# Side-chain replacements in a minibinder against a glutaredoxin domain

A binding site built from loops and adjoining helices poses a mixed chemical problem: a partner must cover exposed nonpolar groups while accommodating the backbone polarity and charges between them. Here, that site surrounded a cysteine pair in a glutaredoxin domain-containing protein from Negativicutes, and the partner was a 78-residue minibinder. All structures and changes in binding were predicted, and none was measured.

Target sequence: MVKVYSITVCPWCEKVKRYLKYRGIPYEEHNIEHDPAALEECRRISGDTIVPVTTADGKEYALSYDREKLDKILGITA

Starting binder sequence: SEESEEFAEAIERLKREMKKLLPEEHREGAEEFWERIRRGEGVVTFRLEGREFIVPASMASITKFLFEFRRHVAELRR

Here is the predicted structure of the unmutated complex.
Amino acid sequence: MVKVYSITVCPWCEKVKRYLKYRGIPYEEHNIEHDPAALEECRRISGDTIVPVTTADGKEYALSYDREKLDKILGITA
Amino acid sequence: SEESEEFAEAIERLKREMKKLLPEEHREGAEEFWERIRRGEGVVTFRLEGREFIVPASMASITKFLFEFRRHVAELRR
Repeated sequence: MVKVYSITVCPWCEKVKRYLKYRGIPYEEHNIEHDPAALEECRRISGDTIVPVTTADGKEYALSYDREKLDKILGITA
Repeated sequence: SEESEEFAEAIERLKREMKKLLPEEHREGAEEFWERIRRGEGVVTFRLEGREFIVPASMASITKFLFEFRRHVAELRR
């Protein structure tokens, strides 16, 4: 399950979500502002609290809106 | 370019979110902060009530600034 870590009003988070919807990829959104567990997950995965963070396996991740990295972690280029 | 326009629109959205919480006496300083970001300065600072925010002018860092700013204001209002 793909997860996107976000905050309220996050333009690049919106770009990531739009891209995932465009590609037909289901995802869970986790807002780190109001969910302490999501904040800790985001920090564990990425080493920081910079959003958006997108991950499929909880290990590799894409930071911000990085189409190349997103495609790689999602397996889209194939 | 469309990427420059998209960035500028995102910046205006984040500025509006900051303004909702900003005490009136700090509005002039905030306008200067956002103008420096729009001008493309590499790192911009903002000071509010004993805390200095040092913000690289990337969307990821500016979004993190909004998150941290909202938490700081919430702490001040307790």

In the starting model, binder helix 1 lay along target Val9, Pro11 and Trp12, while helix 3 reached target Cys10 and the surrounding loops. In each round, a script made replacements in the best design so far, termed the reference. All replacements refer to binder positions.

## Round 1: p.Leu14Tyr

The p.Leu14Tyr variant was expected to be a much weaker binder than the starting reference. Leu14, in helix 1, had rested against target Pro11, whereas the variant could not be placed reliably. A larger, hydroxyl-bearing ring may have fitted this nonpolar contact poorly.

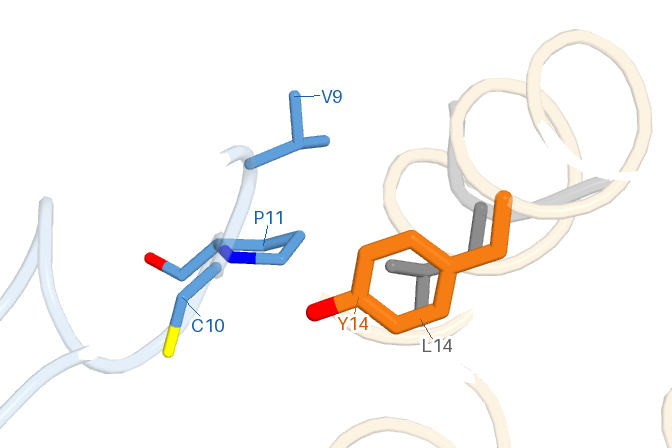
Overlay of p.Leu14Tyr on the reference pose, with the old side chain gray, the new orange, and target Val9, Cys10 and Pro11 blue. In every panel, a dashed line is a polar contact in that particular model; the description keeps to bonds found in a majority of the models.

## Round 2: p.Ala60Lys

In helix 3, p.Ala60Lys was expected to reduce affinity sharply. Ala60 had only grazed target Ile50, Val51 and Ser64, and lysine yielded no dependable complex. There was probably little room for a long, charged side chain.

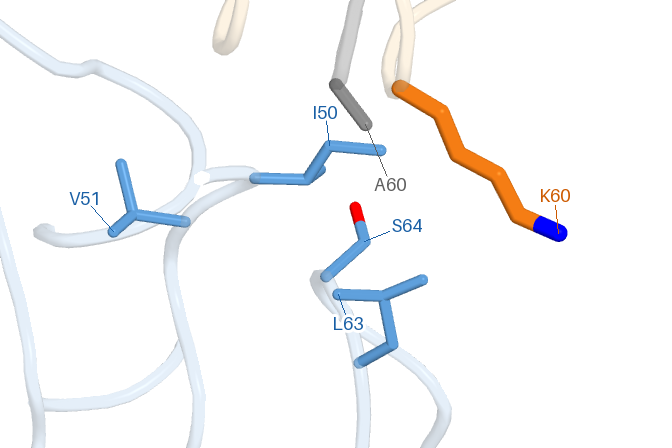
The p.Ala60Lys replacement beside target Ile50, Val51, Leu63 and Ser64.

## Round 3: p.Thr63Gln

With p.Thr63Gln, a much weaker binder was expected. Thr63, in helix 3, had contacted target Ile7 and Cys10, and the variant's placement was uncertain. Losing threonine's compact packing may have mattered, but the contacts did not establish a cause.

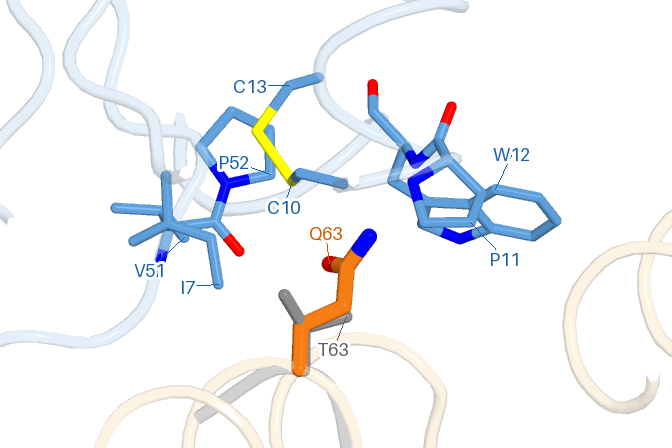
Overlay of p.Thr63Gln on the reference pose near target Ile7, Cys10 and Trp12.

## Round 4: p.Thr63Gln + p.Arg70Lys

Together, p.Thr63Gln + p.Arg70Lys were expected to enhance affinity, and this variant became the reference. Where threonine had met target Ile7 and Cys10, Gln63 lay against Cys10 and Trp12 and hydrogen-bonded to the backbone of Trp12 and Val51. Further along helix 3, Lys70 kept arginine's hydrogen bond to the target Thr8 backbone and its salt bridge with Glu33, adding packing against that glutamate. Binder Leu14 and Leu66 also gained contacts with target Val9 and Ile7, respectively.

An amide can both donate and accept hydrogen bonds, which suits exposed backbone. Since glutamine alone had fared badly, the smaller lysine may have let it settle into place. Lysine was never tested without it.

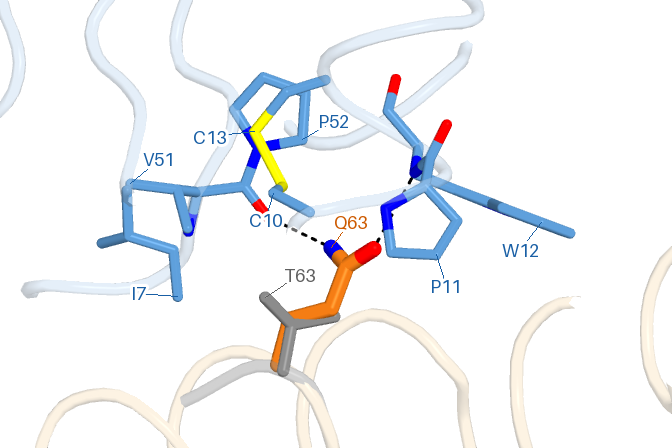
The p.Thr63Gln replacement among target Cys10, Pro11, Trp12 and Val51.

## Round 5: p.Lys70His

The p.Lys70His replacement was expected to reduce affinity greatly. Lysine had engaged target Thr8 and Glu33, while histidine left the binding geometry unresolved. Shorter and mostly neutral, it probably could not sustain both interactions.

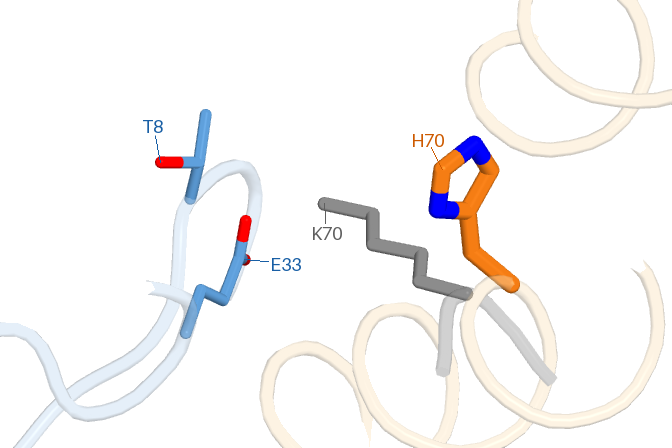
Overlay of p.Lys70His on the reference pose near target Thr8 and Glu33.

## Round 6: p.Leu14Ala + p.Leu66Phe

Combining p.Leu14Ala + p.Leu66Phe was expected to give a far weaker binder. Leu14 had covered target Val9 and Pro11, and Leu66, in helix 3, had met target Ile7. No reliable arrangement emerged. Alanine may have left a gap, or phenylalanine caused crowding, but their effects could not be separated.

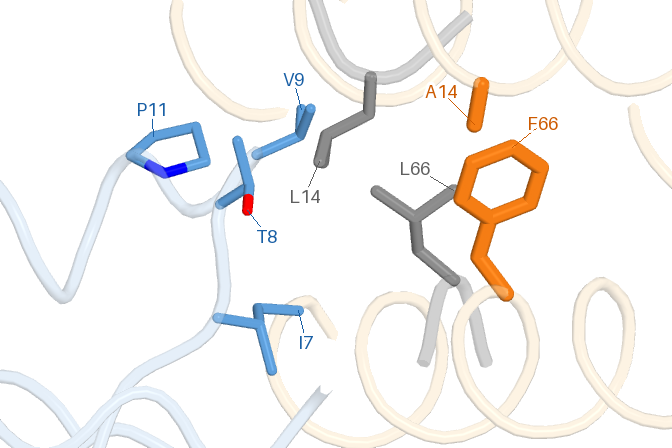
The p.Leu14Ala + p.Leu66Phe pair with target Ile7, Thr8, Val9 and Pro11.

## Round 7: p.Arg13Glu

The p.Arg13Glu variant was expected to be a stronger binder and was carried forward. In helix 1, arginine's salt bridge with target Glu14 gave way to packing between binder Glu13 and target Val9. Exposed salt bridges often contribute little, so contact through glutamate's methylene groups may have been worth more, although the charge reversal could also have contributed.

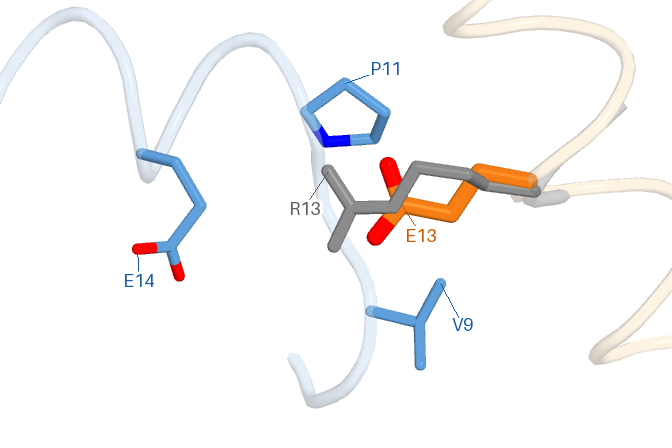
The p.Arg13Glu replacement beside target Val9, Pro11 and Glu14.

## Round 8: p.Glu28Arg

In helix 2, p.Glu28Arg was expected to reduce affinity substantially. Neither residue made persistent contact with the target, yet binder Gln63 lost a contact with target Pro11 that was present in the current reference. Local contacts did not explain this distant effect.

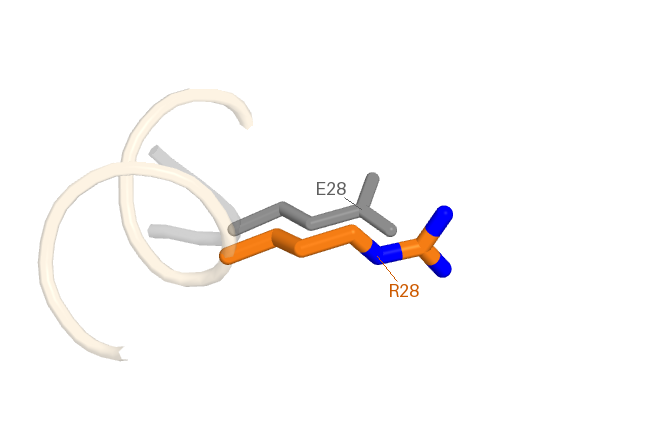
The p.Glu28Arg replacement, with no target residue near enough to draw.

## Round 9: p.Phe67Ile + p.Glu68Tyr

For p.Phe67Ile + p.Glu68Tyr, the expectation was a much weaker binder. From helix 3, Phe67 had spanned target Ile7, Ile32, Glu33, Leu39 and Thr49, while Glu68 only brushed Thr49. The variant had no well-defined placement. Loss of the broad aromatic contact was a plausible cause, though neither replacement was isolated.

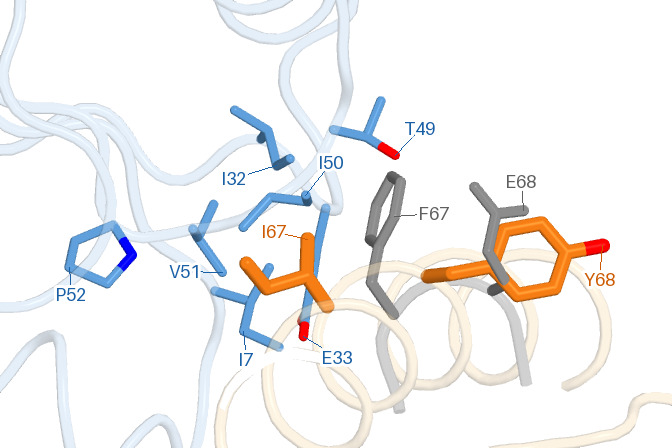
Overlay of p.Phe67Ile + p.Glu68Tyr on the reference pose near target Ile7, Ile32 and Thr49.

## Round 10: p.Leu66Met

Introducing p.Leu66Met was expected to reduce affinity. Leucine's packing against target Ile7 dwindled to a marginal contact. Binder Lys64 gained packing against target Asp48, but binder Gln63 lost its contact with target Pro11. Branched leucine apparently matched this surface better than flexible methionine.

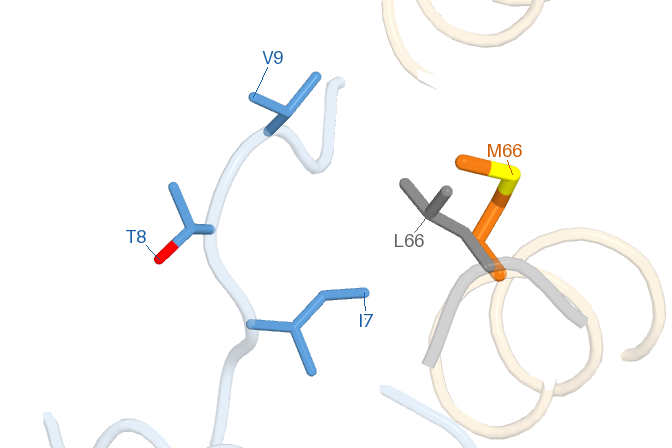
The p.Leu66Met replacement beside target Ile7, Thr8 and Val9.

## Round 11: p.Lys64Phe

The p.Lys64Phe design was expected to be a far weaker binder. Lys64, in helix 3, had paired its charge with target Asp48 while lying against Ile50. Phenylalanine, which gave no trustworthy model of the complex, offered nonpolar surface but presumably could not compensate for the salt bridge.

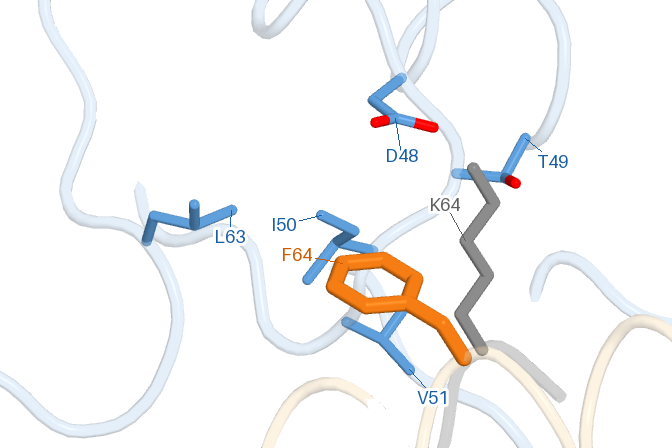
Overlay of p.Lys64Phe on the reference pose near target Asp48 and Ile50.

## Round 12: p.Phe67Leu

On its own, p.Phe67Leu was expected to reduce affinity severely. The ring had occupied the patch around target Ile7, Ile32 and Leu39, and without it the binder's position became uncertain. Hydrophobicity alone seemed insufficient, suggesting a need for phenylalanine's size and flat shape.

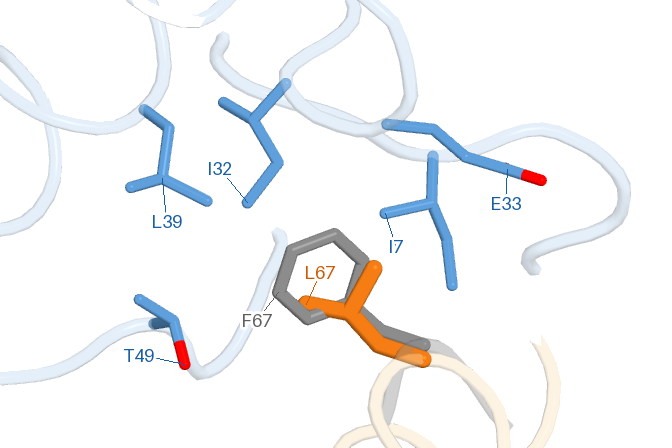
The p.Phe67Leu replacement among target Ile7, Ile32, Glu33, Leu39 and Thr49.

## Round 13: p.Phe67Ile + p.Glu68Arg

Pairing p.Phe67Ile + p.Glu68Arg was expected to produce a much weaker binder. The ring's broad packing and glutamate's glancing contact with target Thr49 gave way to an unresolved interface. The result shared with round 9 pointed toward Ile67, without excluding harm at position 68.

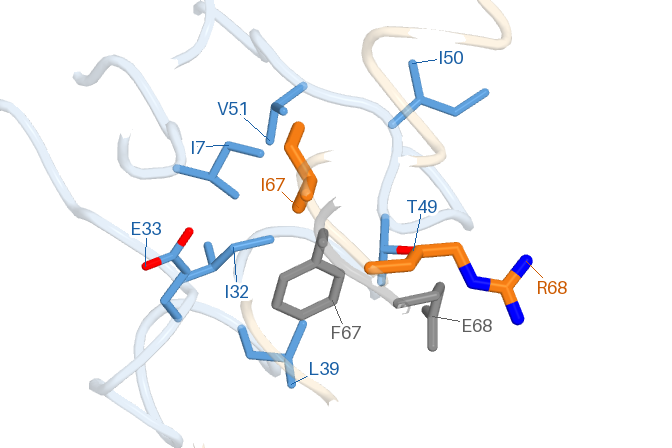
Overlay of p.Phe67Ile + p.Glu68Arg on the reference pose near target Ile32, Leu39 and Thr49.

## Round 14: p.Glu17Arg

After p.Glu17Arg, a large reduction in affinity was expected. Glu17, in helix 1, had leaned on target Val9, and the arginine variant could not be positioned with confidence. No salt bridge to the target had been at stake, and whether bulk or charge was responsible remained unclear.

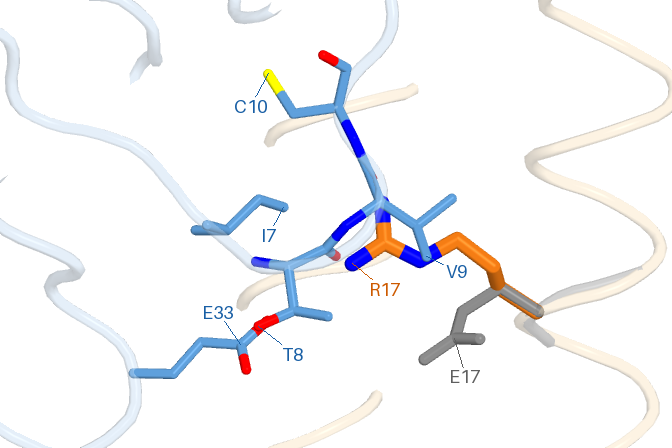
Overlay of p.Glu17Arg on the reference pose near target Thr8, Val9 and Glu33.

## Round 15: p.Ser61Tyr

The p.Ser61Tyr replacement was expected to enhance affinity and entered the reference. Serine, in helix 3, had made no lasting target contact, whereas tyrosine reached target Ile50. Its ring probably extended the interface over nonpolar surface that binder Lys64 only partly covered.

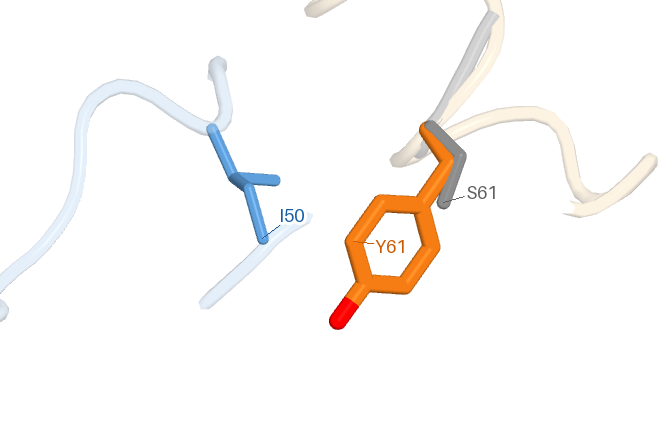
The p.Ser61Tyr replacement beside target Ile50.

## Round 16: p.Tyr61Val

With p.Tyr61Val, the design was expected to be a much weaker binder. Tyrosine had reached target Ile50, but valine gave no credible arrangement. Short reach alone seemed an incomplete explanation, since serine had supported a complex; valine's β-branching may also have disfavored the helix.

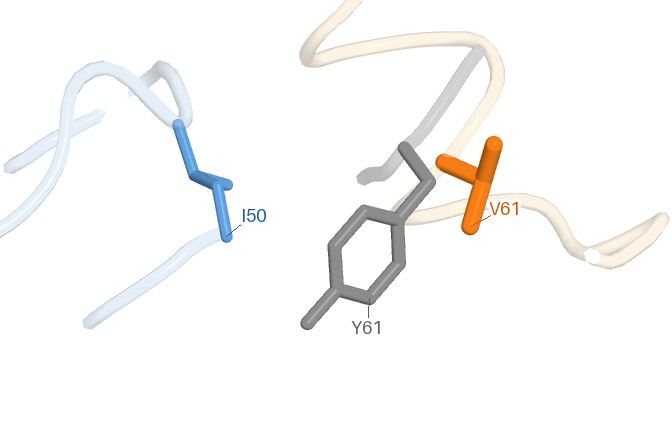
Overlay of p.Tyr61Val on the reference pose near target Ile50.

## Round 17: p.Phe67Tyr

Adding a hydroxyl through p.Phe67Tyr was expected to reduce affinity greatly. Phenylalanine had nestled among target Ile7, Ile32 and Leu39, whereas the variant's placement was doubtful. The hydroxyl may have crowded this patch or been buried without a hydrogen-bond partner.

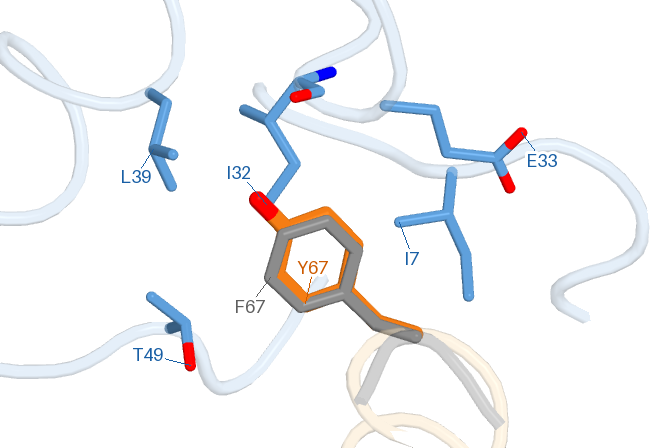
Overlay of p.Phe67Tyr on the reference pose near target Ile7, Ile32 and Leu39.

## Round 18: p.Glu68Leu + p.Arg71His

The p.Glu68Leu + p.Arg71His variant was expected to be a far weaker binder. In helix 3, Glu68 had skimmed target Thr49, and Arg71 had sat near the like-charged target Arg43. Easing that repulsion might have helped, yet no dependable complex emerged. The contacts explained neither the loss nor which replacement caused it.

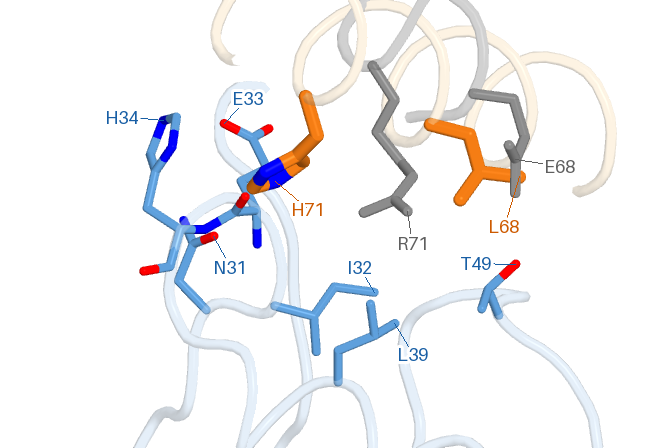
Overlay of p.Glu68Leu + p.Arg71His on the reference pose near target Glu33, Leu39 and Thr49.

## The resulting design

The best design, from round 15, carried p.Arg13Glu + p.Ser61Tyr + p.Thr63Gln + p.Arg70Lys. It was expected to be a much stronger binder than the starting design, and its interface was modelled with confidence.

Final binder sequence: SEESEEFAEAIEELKREMKKLLPEEHREGAEEFWERIRRGEGVVTFRLEGREFIVPASMAYIQKFLFEFKRHVAELRR

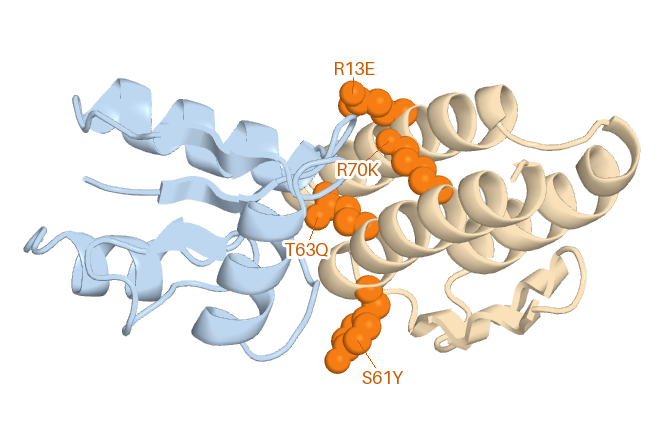
The final complex, with the target pale blue, the binder pale orange and side chains differing from the start as orange spheres.

## What the predictions favored

Binder helix 3 carried most of the interface. The predictions favored phenylalanine at position 67, against target Ile7, Ile32 and Leu39, together with leucine at 66 against target Ile7 and tyrosine at 61 against target Ile50. Polar recognition came from binder Gln63 bonding to the target backbone, favored only alongside Lys70, and from binder Lys64 and Lys70 pairing with target Asp48 and Glu33. On helix 1, Leu14 and glutamates at 13 and 17 suited the surface around target Val9 and Pro11.

The predictions argued against aliphatic or hydroxyl-bearing substitutes for binder Phe67, removing the charge at 64 or 70, and added bulk at 14 or 60. They also disfavored valine at 61, methionine at 66, and arginine at 17 or even at the distant position 28.